User: The target is the nucleotidyltransferase domain-containing protein from Heliorestis convoluta.

Target sequence: MLPYEKDINKIRSQLIEKFNPIDIILFGSCAKKRVRRGSDIDLCIIISTKNKRETTMEMYLAIESDIDIDFVLFTPDEWLTYKEDLTTFAGLIHRTGVSILDRYSEI

Starting minibinder: DDEDEEELRFAREILAQAAEKGITEEQLDELIFFLRKYLDGFIVDAEEVPGSPGSKIIRIKDEDGEPRLVAILPLPQ

The predicted pose of the binder on its target:
């Protein structure tokens, strides 16, 4: 059973519909399947934008969720530049997270 | 606790690479944020090294306050 499965799928659908991201990557406790009481949903969003702060704020305003979400945004260029470097945030997320753009379900 | 030990082993690897390469203060902030999310159930703190401004001590403790990992990150390049 995946943690917050229904909630994460609702969030995923809204992100795809409203923002058309290049990728959505779940990280943190949900990606490890070790959710504790009060855990957030941590999502890394790969998205073409001229202003990451503005886009992040738009996501917080537009995405409905009963569970707290932390959004971390990278442009595709930033992601490609850093995703293989474990001393960077992108690298850590790439190594430990799981893409859910296609689906969030057990295989 | 096999999962806890595996997570601590990965954290040790990350901190060792950061110490070897050197990271900026901004990268350190991001690393601490990530570790707090990744090591849910542990306490992750960063402190200044006494007598060595810019260098940081990273301490990871379990719920009982027992130290599980200590790392020293050198002055940012």
């Amino acid at each position: 059973m995946l943690p917050y499965e229904k909630d994460i799928n609702k969030i995923r659908s809204q992100l795809i519909e409203k923002f058309n991201p290049i990728d959505i990557i779940l990280f943190g406790s949900c990606a490890k399947k070790r959710v504790r009481r009060g855990s957030d949903i941590d999502l890394c969003i790969i998205i073409s934008t001229k202003n990451k702060r503005e886009t992040t704020m738009e996501m917080y305003l537009a995405i409905e969720s009963d569970i707290d979400i932390d959004f971390v945004l990278f442009t595709p260029d930033e992601w490609l530049t850093y995703k293989e470097d474990l001393t960077t945030f992108a690298g850590l997320i790439h190594r430990t997270g799981v893409s859910i753009l296609d689906r969030y379900s057990e295989i | 606790d096999d999962e806890d030990e595996e997570e601590l082993r990965f954290a040790r690897e990350i901190l060792a690479q950061a110490a070897e390469k050197g990271i900026t203060e901004e990268q350190l902030d991001e690393l601490i944020f990530f570790l707090r999310k990744y090591l849910d159930g542990f306490i992750v703190d960063a402190e200044e090294v006494p007598g060595s401004p810019g260098s940081k001590i990273i301490r990871i403790k379990d719920e009982d306050g027992e130290p599980r990992l200590v790392a020293i990150l050198p002055l940012p390049q």

Expert: All structures and binding outcomes here are computed, and none has been measured.

User: Is Lys21Phe bad news for binding?

Expert: No, the prediction is neutral, so the starting design remains the parent. In the binder's first helix, Lys21 forms a salt bridge with target Asp85 and a hydrogen bond to Thr87. Phenylalanine can make neither, but binder Ile23 and Gln27 now reach Thr87, which may compensate.

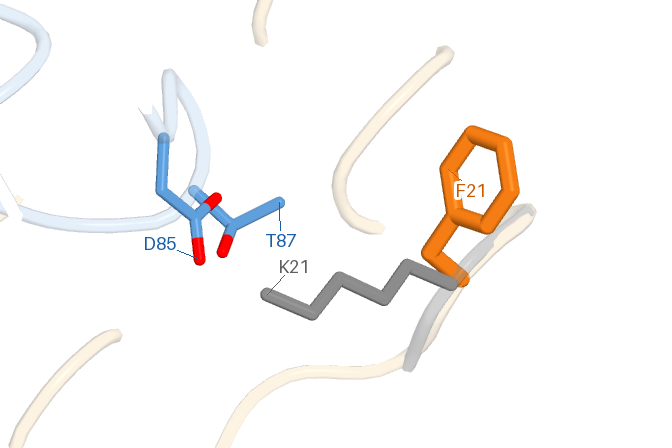
Lys21Phe near target Asp85 and Thr87, with the old side chain gray, the new one orange and target residues blue. Here and below, any dashes link polar atoms that lie close in one sampled model; the description keeps to bonds found in a majority of the models.

User: Does Gln17Leu reduce affinity?

Expert: No, predicted affinity increases, and this becomes the parent. Both side chains rest against target Leu86 from the first helix. A hydrophobic leucine probably suits that nonpolar neighbour better than a polar amide does.

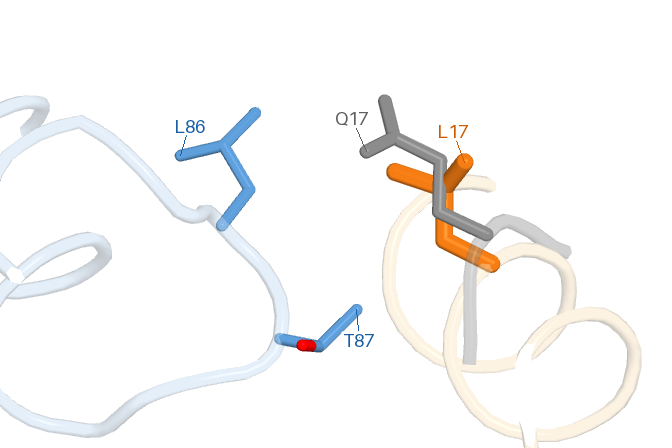
Gln17Leu near target Leu86 and Thr87.

User: Is Asp40Glu a favourable replacement?

Expert: No, it is predicted to be highly unfavourable, with no reliable binding arrangement. The binder's Asp40, in the loop after the second helix, touches target Ser29 and hydrogen-bonds to Ser39. Glutamate keeps the charge, so its extra length is the likely problem.

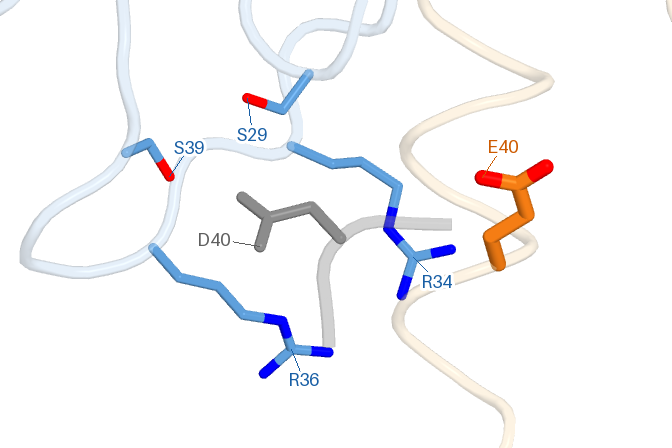
Asp40Glu overlaid on the parent's pose, with target Ser29, Arg34, Arg36 and Ser39.

User: How does Asp4Asn/Leu17Gly/Phe33His fare against the parent?

Expert: It fares far worse in the model. In the first helix, Asn4 trades a salt bridge with target Arg34 for a hydrogen bond, while Gly17 loses target Leu86 and may loosen the helix. In the second, His33 still touches target Phe89 and hydrogen-bonds to Asp70. No single replacement can be blamed.

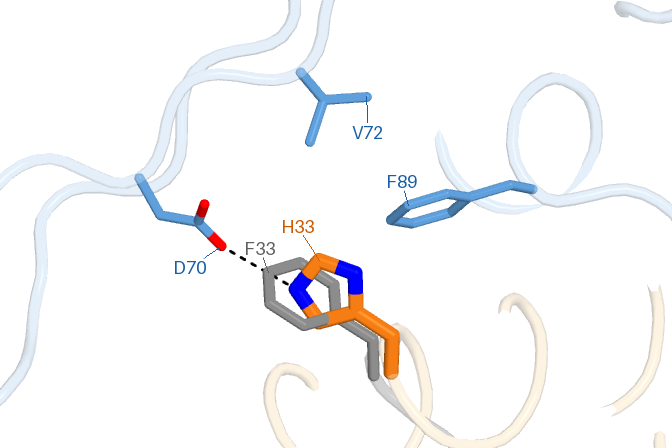
Phe33His near target Asp70, Val72 and Phe89.

User: With Gly41Asp as the only difference, would binding stay the same?

Expert: No, it is expected to fall sharply, and the binder has no dependable placement. Its loop residue Gly41 only grazes target Arg36. An acid might seem a good partner for arginine, but the loop may need glycine's small size or backbone freedom.

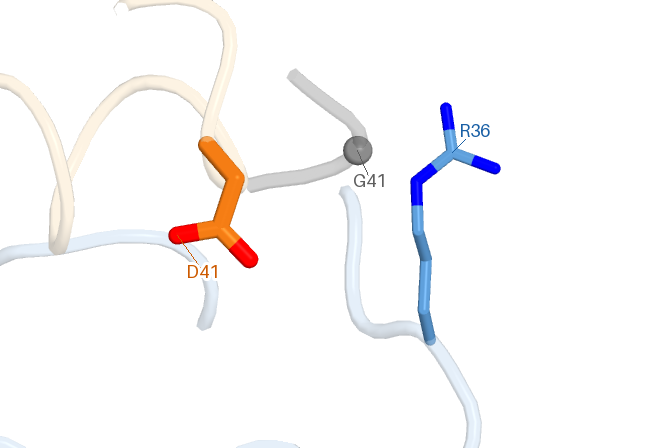
Gly41Asp overlaid on the parent's pose, with target Arg36.

User: Does Asp1Gln/Leu39Tyr/Glu63Lys give better affinity?

Expert: No, predicted affinity is about equal, and the parent stays. These loop replacements remove salt bridges from binder Asp1 to target Arg34 and from binder Glu63 to target Arg36. Tyr39, like leucine, just brushes target Lys32. Those bridges appear dispensable, though new binder contacts with target Thr87 and Gly28 could mask a cost.

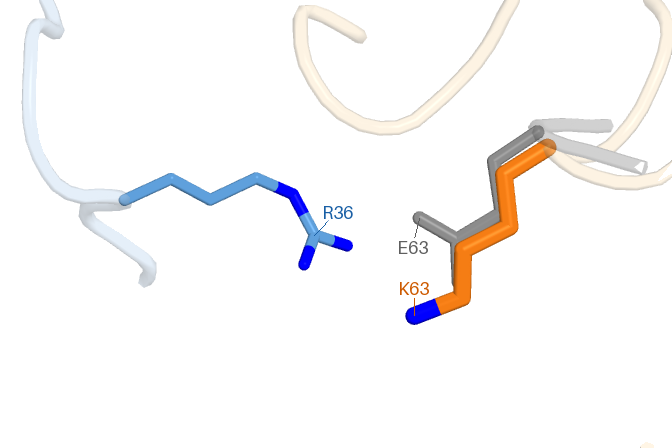
Glu63Lys near target Arg36.

User: Is Lys37Tyr bad news?

Expert: Yes, predicted binding suffers badly, and no convincing complex emerges. From the binder's second helix, Lys37 forms salt bridges with the target's Asp40, Asp42 and Asp70. A bulky, neutral ring cannot balance this acidic cluster, which likely explains the loss.

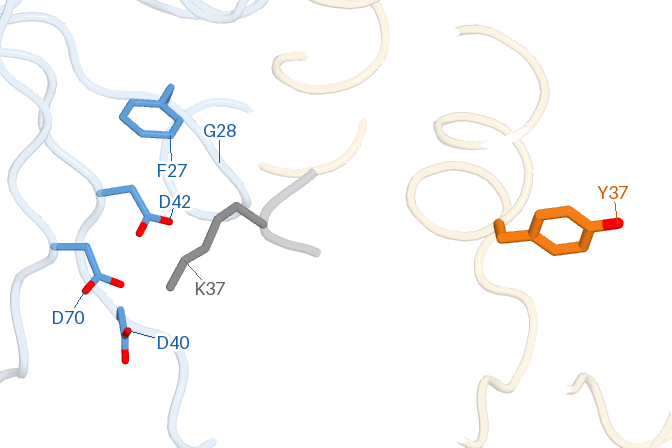
Lys37Tyr overlaid on the parent's pose, with target Phe27, Gly28, Asp40, Asp42 and Asp70.

User: Does Leu17Met/Phe34Tyr/Lys37Asp lower affinity?

Expert: Yes, modelled affinity drops steeply, leaving the pose uncertain. Asp37 would bring negative charge to the target's acidic cluster. Tyr34 adds a hydroxyl where the second helix meets target Phe89, Leu92 and Thr96, and Met17 alters the side chain facing target Leu86. The charge reversal is the main suspect, since replacing Lys37 alone is also damaging.

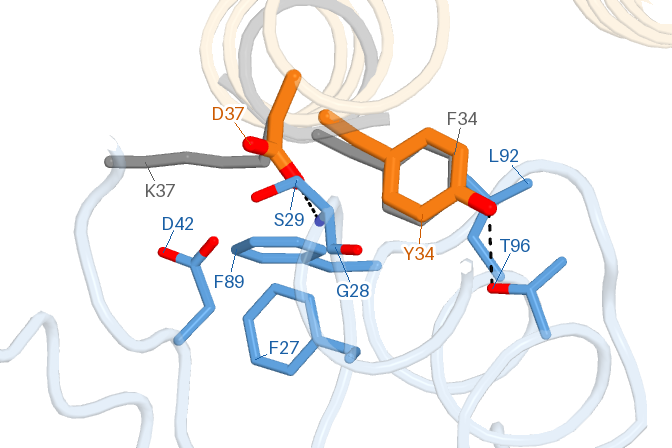
Lys37Asp and Phe34Tyr with target Phe27, Gly28, Ser29, Asp42, Phe89, Leu92 and Thr96.

User: Is Glu7Asp/Phe33Tyr/Tyr38Phe a favourable change?

Expert: Yes, the prediction is favourable, making it the new parent. In the first helix, the shorter Asp7 keeps salt bridges to target Lys32 and Arg34. Tyr33 stays against target Phe89 but leaves Asp70. Phe38, ending the second helix, retains the backbone hydrogen bond to target Lys32 and contact with Lys32 and Thr96, so the hydroxyl seems unnecessary. The contacts don't reveal which replacement helps.

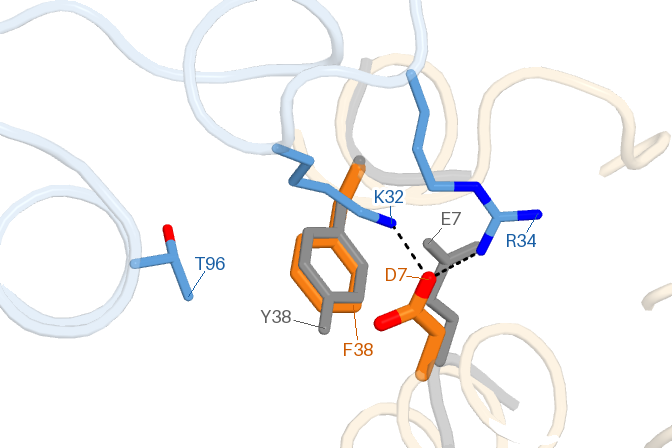
Tyr38Phe and Glu7Asp near target Lys32, Arg34 and Thr96.

User: How does Asp4Glu/Leu31Gln/Glu63Ser compare?

Expert: About equally in the prediction, so it is not kept. Glu4 and Ser63 give up salt bridges to target Arg34 and Arg36, respectively. Gln31, in the second helix, skims target Leu86, Thr87 and Leu92. Binder Lys21 loses its polar links, while Ile23 and Gln27 reach target Thr87, perhaps offsetting the losses.

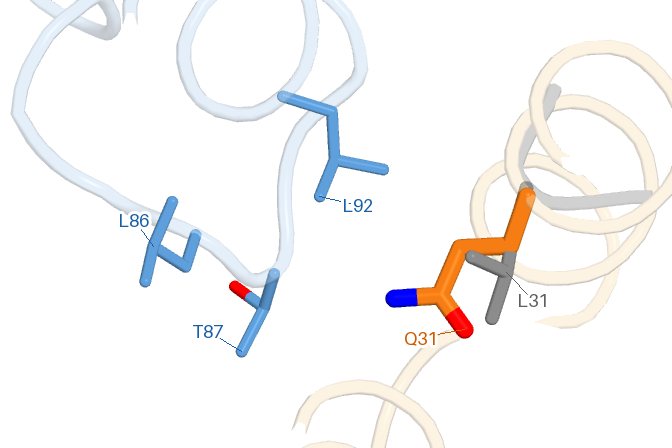
Leu31Gln near target Leu86, Thr87 and Leu92.

User: Would binding be unchanged with Phe10Ile alone?

Expert: No, it is predicted to decrease. The binder's Phe10, in the first helix, lies across target Leu92, Arg95 and Thr96. Isoleucine loses Leu92 and hardly reaches the others, suggesting that this surface needs the ring's breadth. A new salt bridge from binder Glu13 to target Arg95 does not make up for it.

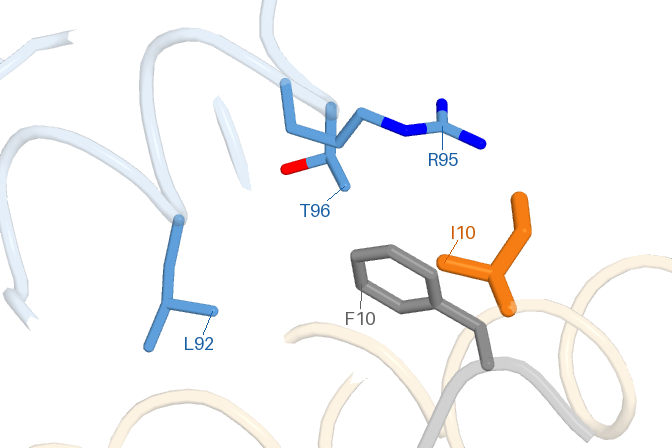
Phe10Ile near target Leu92, Arg95 and Thr96.

User: Does Glu48Ile improve affinity?

Expert: Yes, computed affinity is better, and this becomes the parent. Position 48 lies in the binder's first strand, where neither residue keeps contact with the target. Binder Asp40 shifts from target Arg36 and Ser39 to a salt bridge with Lys32. Isoleucine suits strands and might steady the fold, but the contacts give no clear explanation.

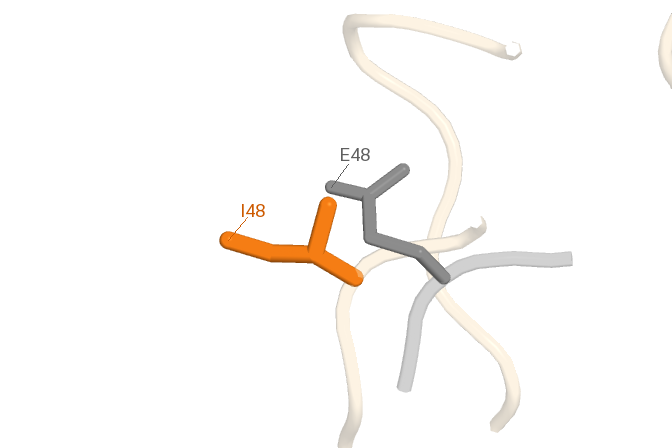
Glu48Ile, with no target residue close enough to draw.

User: Is Phe38Trp bad news for binding?

Expert: Yes, binding suffers in the model. Tryptophan preserves the contacts with target Lys32 and Thr96, but binder Phe10 loses target Leu92, and binder Asp40 returns to its earlier partners. The larger ring may nudge its neighbours out of place.

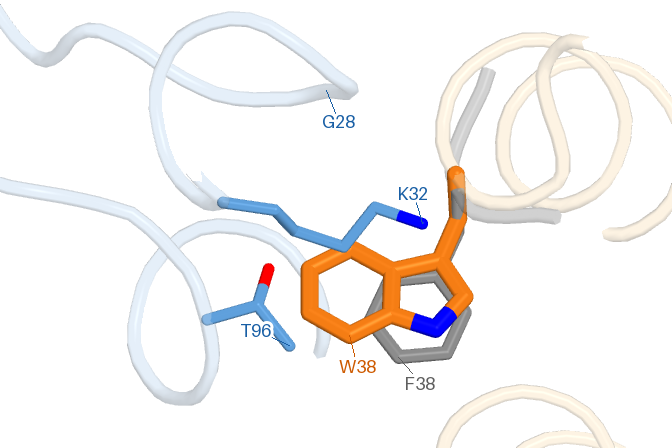
Phe38Trp near target Gly28, Lys32 and Thr96.

User: Does Ile14Val/Leu31Met/Ile32Val reduce affinity?

Expert: No, predicted affinity rises, and this design is carried forward. Val14, in the first helix, keeps target Leu92 but releases Leu86. In the second, Met31 settles against target Thr87 and Leu92, while Val32 makes no lasting target contact. Binder Phe34 now also reaches target Phe27 and Ile93, and binder Lys37 gains a backbone hydrogen bond with target Ser29. Together, the replacements may seat the helices more snugly.

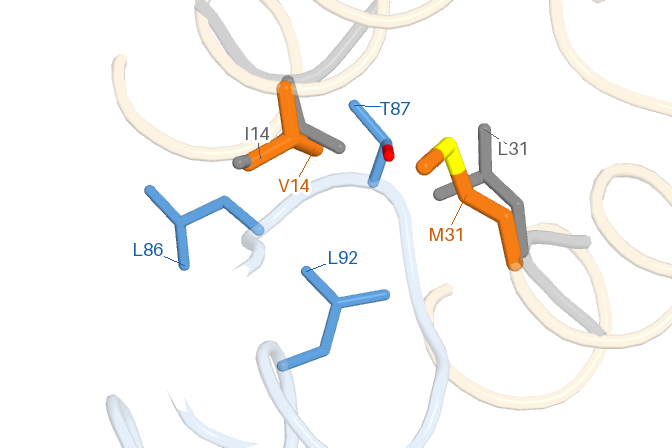
Ile14Val and Leu31Met near target Leu86, Thr87 and Leu92.

User: Is Phe34Pro/Phe38Val/Leu39Gln favourable?

Expert: No, it is predicted to be very unfavourable, with no trustworthy docking. Pro34 removes the ring from the target's hydrophobic patch and probably distorts the second helix. Val38 offers less surface to target Lys32 and Thr96, and Gln39 changes a marginal contact with Lys32. Their effects cannot be separated.

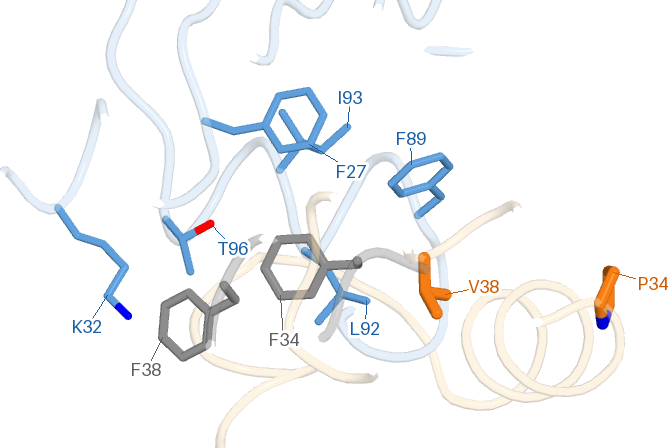
Phe34Pro and Phe38Val overlaid on the parent's pose, with target Phe27, Lys32, Phe89, Leu92, Ile93 and Thr96.

User: How does Gln27Ser/Phe38Glu/Gly41Tyr fare?

Expert: Far worse by prediction, without a credible bound position. Ser27 shortens a second-helix residue that lightly touches target Thr87 and Thr88. Glu38 swaps a ring for a charge beside target Lys32 and Thr96, and Tyr41 puts bulk in the loop. Losing either Phe38 or Gly41 could plausibly account for it.

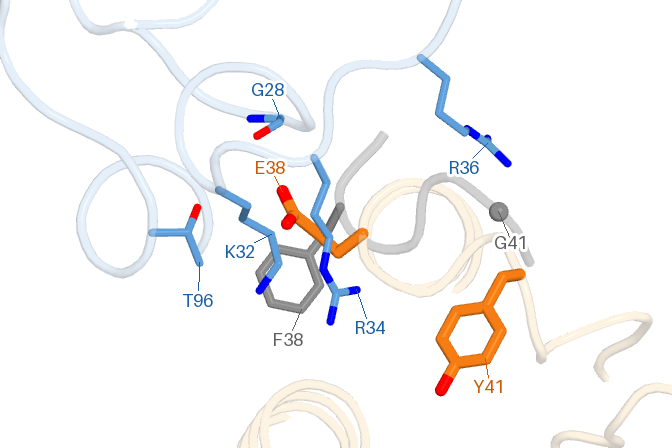
Phe38Glu and Gly41Tyr with target Gly28, Lys32, Arg34, Arg36 and Thr96.

User: If Asp7Gln/Tyr33Phe/Phe34Trp were the only difference, would binding hold?

Expert: No, a large decrease is predicted. Gln7 makes a hydrogen bond to target Lys32 in place of a salt bridge, and Phe33 still touches target Phe89. Trp34 loses target Phe27 and Ile93, while binder Met31 loses target Leu92, and binder Lys37 and Asp40 lose Ser29. Tryptophan may be too large to seat here, though the lost charge could also matter.

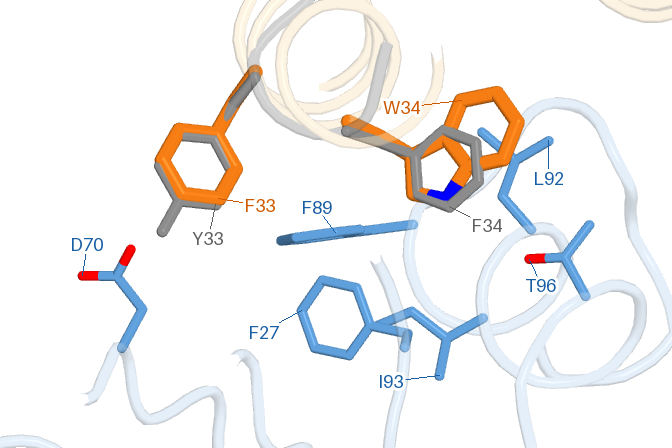
Phe34Trp and Tyr33Phe near target Phe27, Asp70, Phe89, Leu92, Ile93 and Thr96.

User: Which design is best overall?

Expert: The one carrying Glu7Asp/Ile14Val/Gln17Leu/Leu31Met/Ile32Val/Phe33Tyr/Tyr38Phe/Glu48Ile. It is predicted to bind far better than the starting design, with a confidently modelled interface.

Final sequence: DDEDEEDLRFAREVLALAAEKGITEEQLDEMVYFLRKFLDGFIVDAEIVPGSPGSKIIRIKDEDGEPRLVAILPLPQ

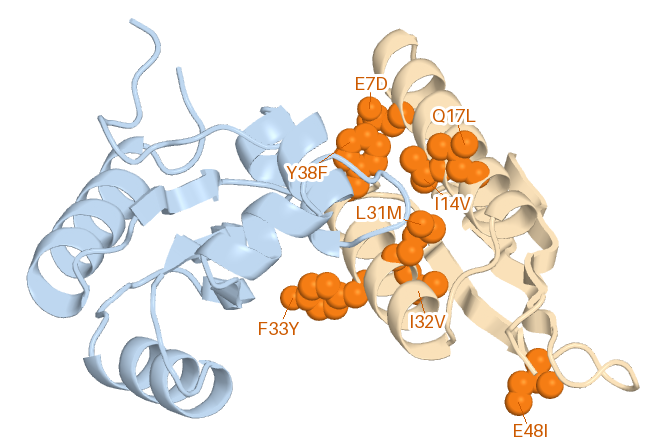
The final complex, with the target pale blue, the binder pale orange and side chains that differ from the start as orange spheres.

User: What does this target want from a binder?

Expert: The predictions favour a close hydrophobic fit against the target helix bearing Phe89, Leu92, Ile93 and Thr96. The binder's Phe10, Phe34 and Phe38 supply the central rings, supported by Val14, Met31 and Tyr33, with Leu17 against target Leu86.

They also favour the binder's positive Lys37 facing target Asp40, Asp42 and Asp70, followed by a loop with the short Asp40 and Gly41. An acid at binder position 7 pairs with target Lys32, although it is never replaced on its own. The salt bridges from binder positions 1, 4, 21 and 63 look more expendable, and isoleucine is preferred at 48, away from the interface.

The predictions argue against replacing the binder's Lys37, lengthening Asp40, giving Gly41 a side chain, shrinking Phe10 or enlarging Phe38. Every design that changes Phe34 also fares far worse in the model, though always alongside other replacements.